Antibody side chains on the strands of a PRC-barrel domain

How can an antibody grip a patch of strands with small side chains, exposed backbone and charged edges? That was the problem posed by the PRC-barrel domain containing protein from Bradyrhizobium erythrophlei. Nothing here was made or assayed, so all structures and binding effects are predictions.

Target sequence: MSASSNGDKRGMNILRELHAAEQDLVGRTVVLTDGTAGTIDDVFLDDEHGLRISIRGHEGRWPISTVKHIES

Starting antibody Fv: VH: QVQLQESGPGLVKPSETLSLTCTVSGGSISGYNWSWIRQPPGKGLEWIGYIYYKGGANYNPSLKSRVTISVDTAKNQFSLNLNSVTAADTAVYYCAREEVLDRPEEGYAIVLDVWGQGTPVTVSS VL: DIVMTQSPLSLPVTPGEPASMSCRSSQSLSNEYVNSALDWYLQKPGQSPQLLIYLASNRASGVSDRFSGSGSGTNFTLKISRVEAEDVGVYYCMQFLERPLTFGPGTKVDIK

HC and LC mark the antibody's heavy and light chains, each numbered sequentially, and unmarked residues belong to the target. The parent means the best design at that point.

1. HC Tyr108Leu + LC Tyr33Phe underperformed in silico. HC Tyr108, in CDR-H3, had rested on Thr29, Val31 and Ala37, and LC Tyr33, in CDR-L1, on Lys68 and His69. The variant could not be placed reliably, so losing the ring at one site or the hydroxyl at either might have been responsible.

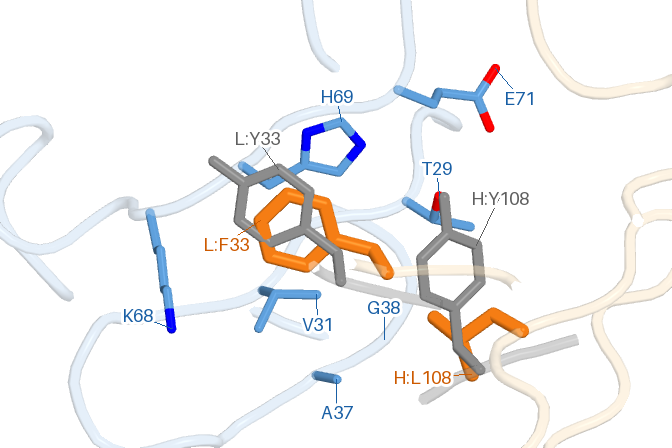
HC Tyr108Leu + LC Tyr33Phe near Thr29, Val31, Ala37, Lys68 and His69, with old side chains gray, new ones orange and target residues blue. Each close-up shows one of several predicted models, with close polar atoms joined by dashes; the text counts only contacts that most of the models share.

2. HC Tyr50Trp was predicted to be neutral. The CDR-H2 tyrosine had lain against Gly27 and hydrogen bonded to its backbone. Tryptophan kept only the packing, suggesting that this bond was dispensable.

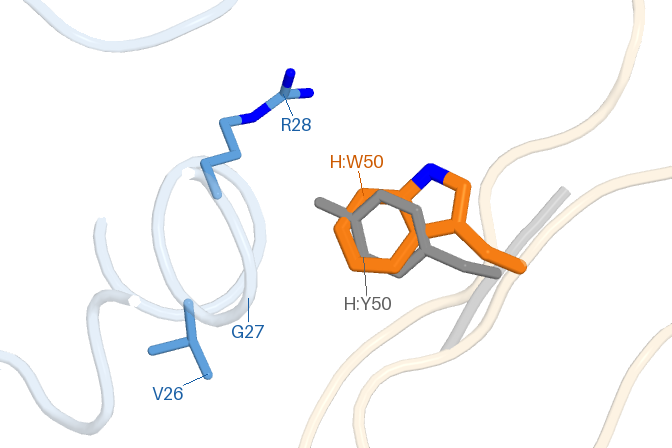
HC Tyr50Trp beside Val26, Gly27 and Arg28.

3. HC Tyr50Leu also came out about level with the parent. Leucine gave up both Gly27 interactions, and HC Tyr52 lost its packing against Val26 and Asp41. Possibly in compensation, HC Lys54 gained contact with Val26 and a salt bridge to Glu22.

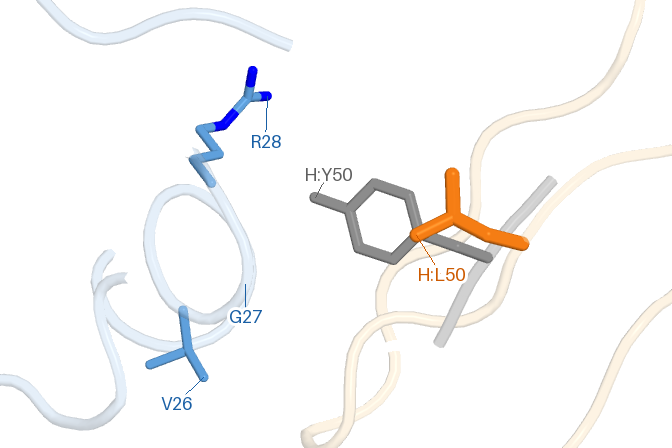
HC Tyr50Leu with Val26, Gly27 and Arg28.

4. HC Tyr53His + HC Gly56Asn made no clear predicted difference. Both CDR-H2 positions had been peripheral. HC His53 just grazed Asp41, while HC Asn56 bonded to the Glu22 backbone and leaned on Val26. HC Asn33 lost its packing against Gly27, perhaps cancelling those additions.

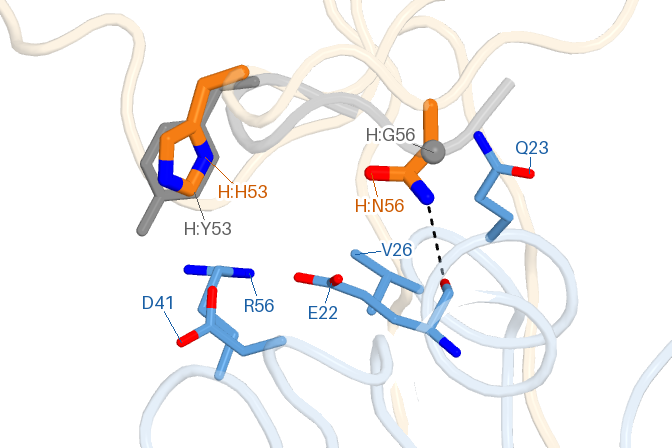
HC Tyr53His + HC Gly56Asn around Glu22, Val26 and Asp41.

5. HC Asp102Asn was a predicted gain and became the parent. Both residues at this CDR-H3 position touched Ala37 and hydrogen bonded to its backbone, so the contacts did not explain it. A neutral amide may simply have cost less to strip of water than a carboxylate with no charged partner.

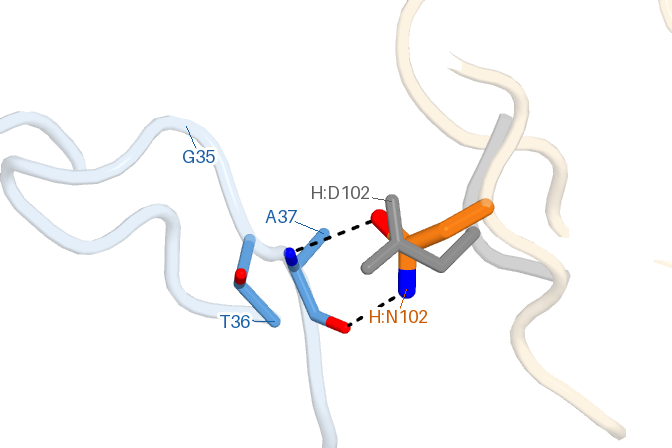
HC Asp102Asn next to Gly35, Thr36 and Ala37.

6. HC Tyr50Trp, on the new parent, was again neutral by the score. Either ring covered Gly27, and HC Tyr32 lost contact with Arg56. The replacement was not kept.

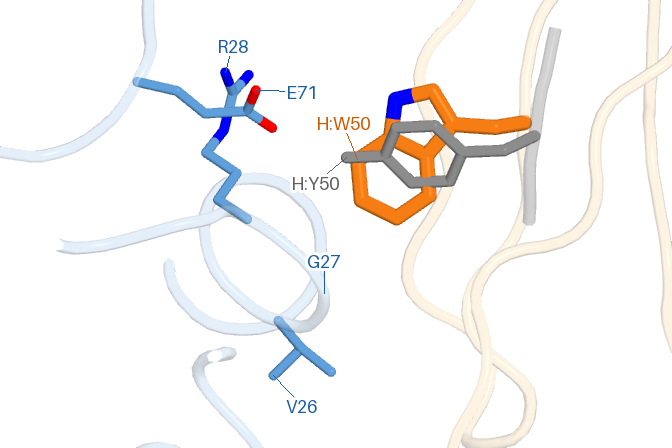
HC Tyr50Trp facing Val26, Gly27 and Arg28.

7. HC Asn33Pro + HC Lys54Asn outperformed the parent in silico, and both were carried forward. In CDR-H1, proline still sat against Gly27 but lacked asparagine's bond to its backbone. HC Asn54 kept a bond to the Asp41 backbone while giving up salt bridges to Asp41 and Asp42. HC Tyr50 gained a bond to the Val26 backbone, HC Tyr53 met Asp41, and HC Ile110 reached Glu71. Proline may have steadied the loop, though it was not tested alone.

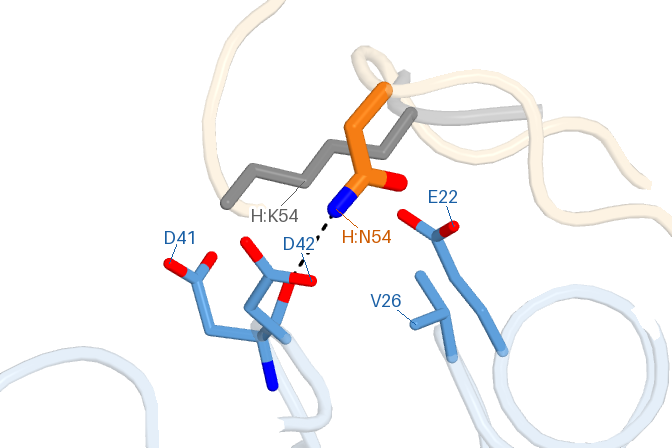
HC Lys54Asn among Glu22, Val26, Asp41 and Asp42.

8. HC Tyr52Ser + HC Gly55Asn was predicted to be strongly deleterious. HC Tyr52 had spanned Val26, Gly27, Thr39 and Asp41, hydrogen bonding to the last, whereas HC Gly55 only brushed Gln23. No dependable binding geometry emerged. Removing the broad ring and restricting a flexible glycine were both plausible causes.

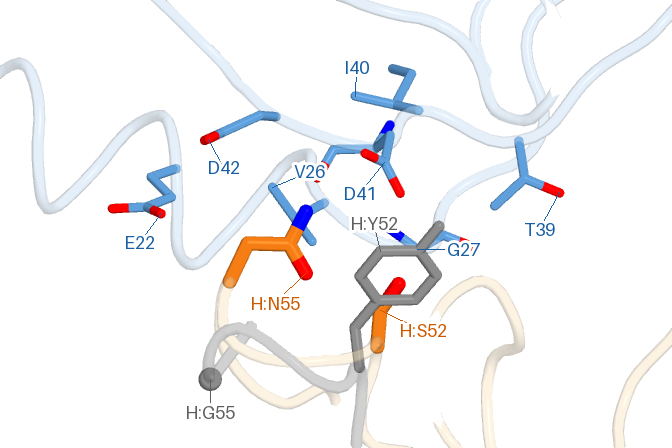
HC Tyr52Ser + HC Gly55Asn, laid onto the parent's pose, near Val26, Gly27, Thr39 and Asp41.

9. HC Ser30Ala + HC Asn54Lys left the prediction essentially unchanged. HC position 30 had no lasting contact either way. Lysine traded the Asp41 backbone bond for salt bridges to Asp41 and Asp42, and the three contacts gained in variant 7 disappeared. This hinted that proline had mattered more in that earlier pair.

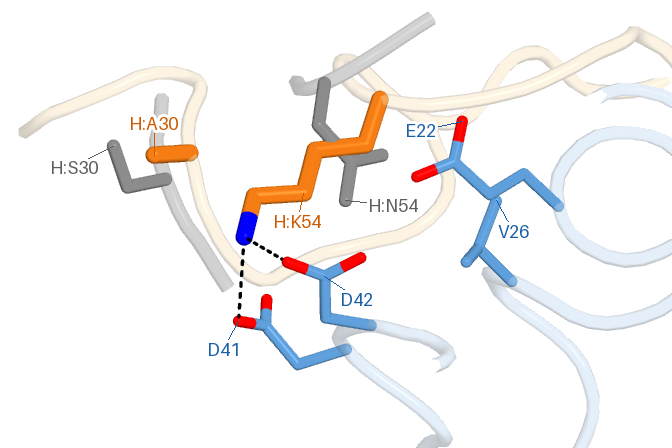
HC Ser30Ala + HC Asn54Lys with Glu22, Asp41 and Asp42.

10. HC Pro33Asn + HC Asn102Leu was far inferior by the score. The parent's proline had covered Gly27, and HC Asn102 had touched Thr36 and bonded to the Ala37 backbone. The new complex was too uncertain to read. Since earlier designs had accommodated HC Asn33, suspicion fell more on leucine, whose side chain cannot hydrogen bond.

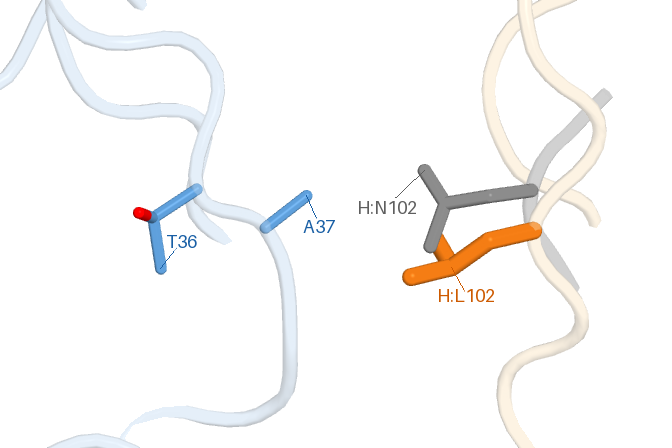
HC Asn102Leu alongside Thr36 and Ala37.

11. HC Tyr52Ser alone was a predicted loss. Serine retained only the Val26 contact, giving up Gly27, Thr39 and Asp41. HC Tyr53 switched its bond to the Asp41 backbone and HC Val100 gained Gly38, but HC Asn54 and HC Ile110 lost contacts. This parent apparently needed the ring. The drop was milder than in variant 8, implicating HC Gly55Asn there too.

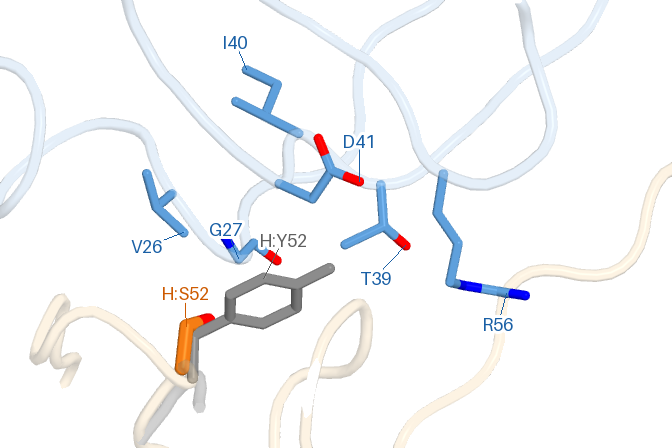
HC Tyr52Ser opposite Val26, Gly27, Thr39 and Asp41.

12. HC Tyr50Trp + HC Ala57Thr was superior by the score and became the parent. Tryptophan exchanged bonds to the Val26 and Arg28 backbones for packing across Gly27 and Arg28. HC Ala57 had skimmed Gln23, while threonine had no stable partner. Contacts with Lys68, Glu71 and Ser72 were lost elsewhere. Wider ring coverage may have helped, but tryptophan had twice been neutral, so threonine or the changed background could have contributed.

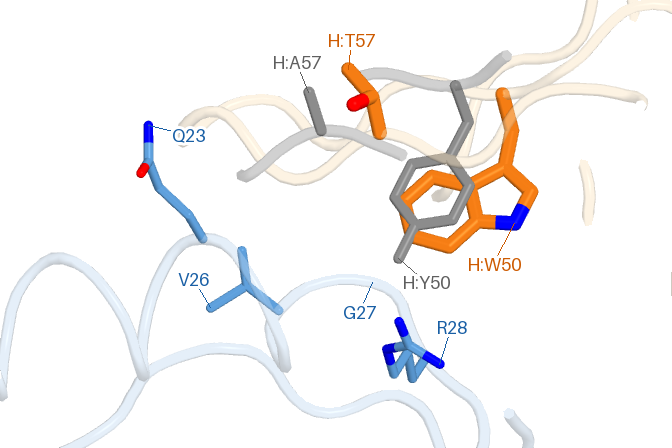
HC Tyr50Trp + HC Ala57Thr by Gln23, Gly27 and Arg28.

13. HC Tyr52Ser + HC Asn54Lys + LC Leu38Ala was predicted to be beneficial, and all three were kept. Serine again covered less than tyrosine, but this time it bonded to the Val26 backbone. Lysine left the Asp41 backbone and formed salt bridges with Glu22 and Asp42. HC Tyr53 moved onto Val26 and bonded to the Asp41 backbone, while HC Tyr32 bonded to Arg56. LC position 38 had no regular target contact before or after. Against variants 9 and 11, this suggested that CDR-H2 had resettled as a unit, perhaps aided by HC Trp50, with no single replacement demonstrably responsible.

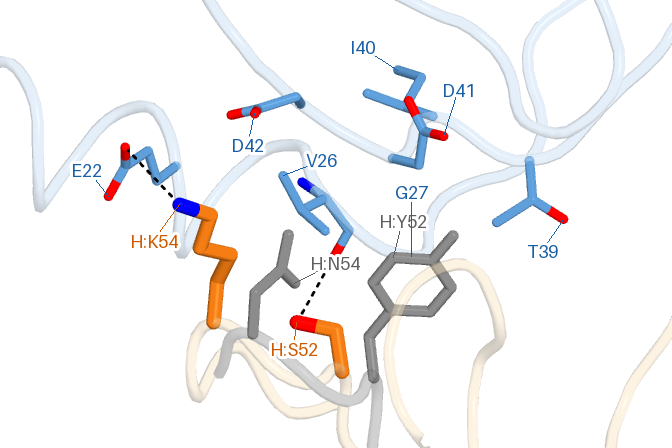
HC Tyr52Ser + HC Asn54Lys amid Glu22, Val26, Asp41 and Asp42.

14. HC Gly56Ser + HC Asn58Pro underperformed in silico. Serine, like glycine, hardly reached Gln23, and proline lost asparagine's faint contacts with Arg28 and Ser72. Such small contact changes explained little, and the proline may instead have strained the CDR-H2 backbone.

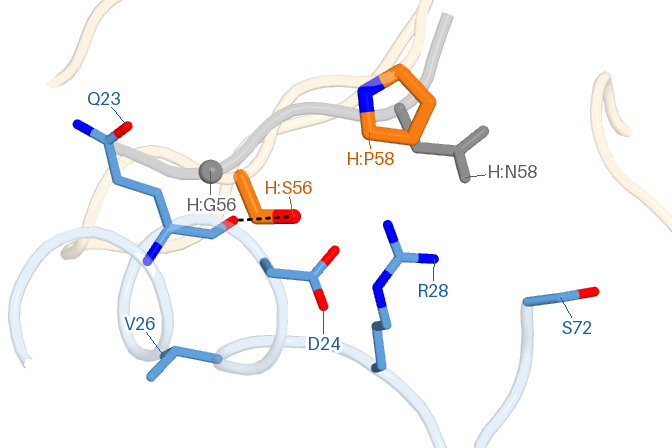
HC Gly56Ser + HC Asn58Pro near Gln23, Arg28 and Ser72.

15. HC Lys54Arg + HC Gly55Arg + HC Asn102His brought a large predicted loss. It altered the lysine bridging Glu22 and Asp42, the glycine near Gln23 and the amide bonded to Ala37, and yielded no trustworthy placement. Added positive charge did not suffice beside these acidic residues, although the cause could not be isolated.

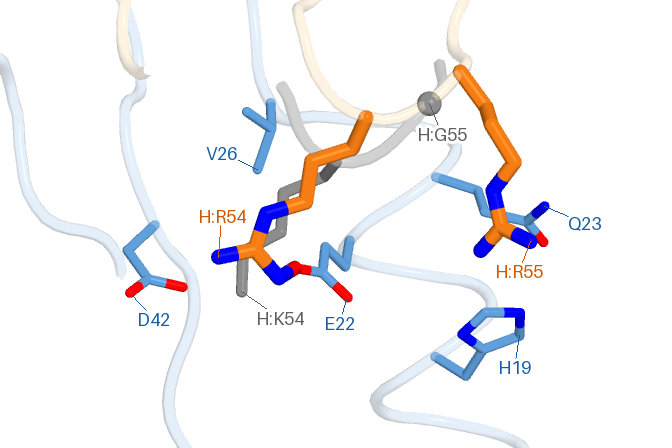
HC Lys54Arg + HC Gly55Arg around Glu22, Gln23 and Asp42.

16. HC Pro33Arg was markedly inferior by the score. Proline had fitted against Gly27 and Thr39. Arginine kept Gly27 and added hydrogen bonds to its backbone and to Thr29, plus a salt bridge to Glu71. However, the Thr39 contact went, HC Trp50 left Arg28, and HC Gly31 lost its bond to Arg56. A long, charged side chain probably fitted this central spot too poorly for its new bonds to pay off.

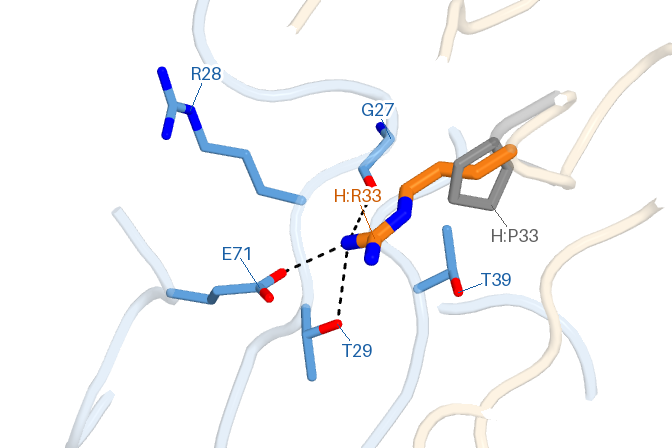
HC Pro33Arg with Gly27, Thr29, Thr39 and Glu71.

17. HC Ser52Gly + HC Asn102Arg + LC Tyr33Arg fell far below the parent in silico. Glycine lost the Val26 backbone bond, HC Arg102 bonded to the backbone of Gly35 instead of Ala37, and LC Arg33 kept Val31 and His69 but lost Lys68. The antibody shifted and HC Val100 left Ala37. With three anchors disturbed together, the blame could not be divided.

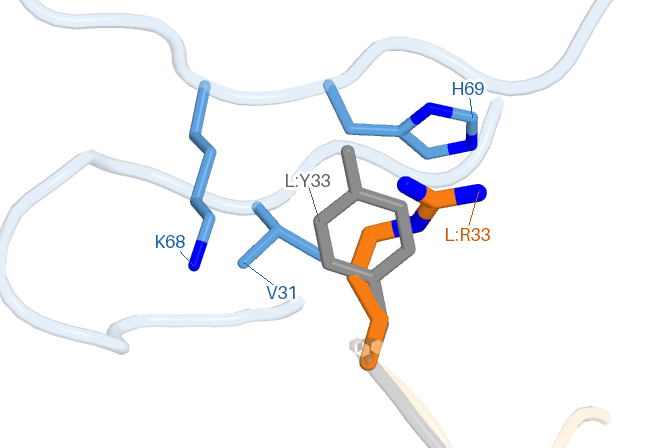
LC Tyr33Arg against Val31, Lys68 and His69.

Variant 13 was the best overall, far superior to the start by the score, with a moderately confident modelled interface. It carried HC Asn33Pro + HC Tyr50Trp + HC Tyr52Ser + HC Ala57Thr + HC Asp102Asn + LC Leu38Ala, with HC position 54 back at lysine.

Final antibody Fv: VH: QVQLQESGPGLVKPSETLSLTCTVSGGSISGYPWSWIRQPPGKGLEWIGWISYKGGTNYNPSLKSRVTISVDTAKNQFSLNLNSVTAADTAVYYCAREEVLNRPEEGYAIVLDVWGQGTPVTVSS VL: DIVMTQSPLSLPVTPGEPASMSCRSSQSLSNEYVNSAADWYLQKPGQSPQLLIYLASNRASGVSDRFSGSGSGTNFTLKISRVEAEDVGVYYCMQFLERPLTFGPGTKVDIK

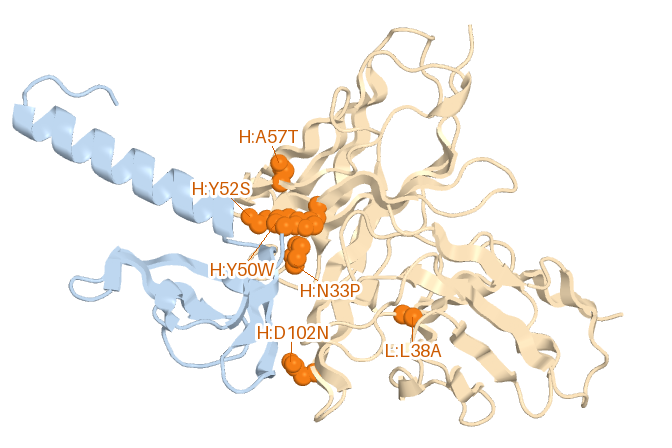
The whole final complex, target pale blue and antibody pale orange, with side chains that differ from the start as orange spheres.

For this target, the predictions favored close coverage of the strands. That meant compact HC Pro33 over Gly27 and Thr39, with HC Trp50 across Gly27 and Arg28, though HC position 50 had tolerated other residues. HC Val100 and HC Tyr108 covered the Thr29 and Ala37 region, and LC Tyr33 supplied a ring against Val31, Lys68 and His69.

They also favored uncharged polar groups at exposed backbone, most clearly HC Asn102 at Ala37. HC Tyr53 served the Asp41 backbone and HC Ser52 that of Val26, but serine was favored only together with other changes. Charges sat at the edges, with HC Lys54 between Glu22 and Asp42, and HC Glu99 joining HC Gly31 and HC Tyr32 at Arg56.

The predictions argued against arginine at HC position 33 and against shrinking HC Tyr52 on its own. More tentatively, since these came in combinations, they disfavored leucine or bulky residues at HC position 102, proline at HC position 58, and replacing HC Gly55, HC Tyr108 or LC Tyr33.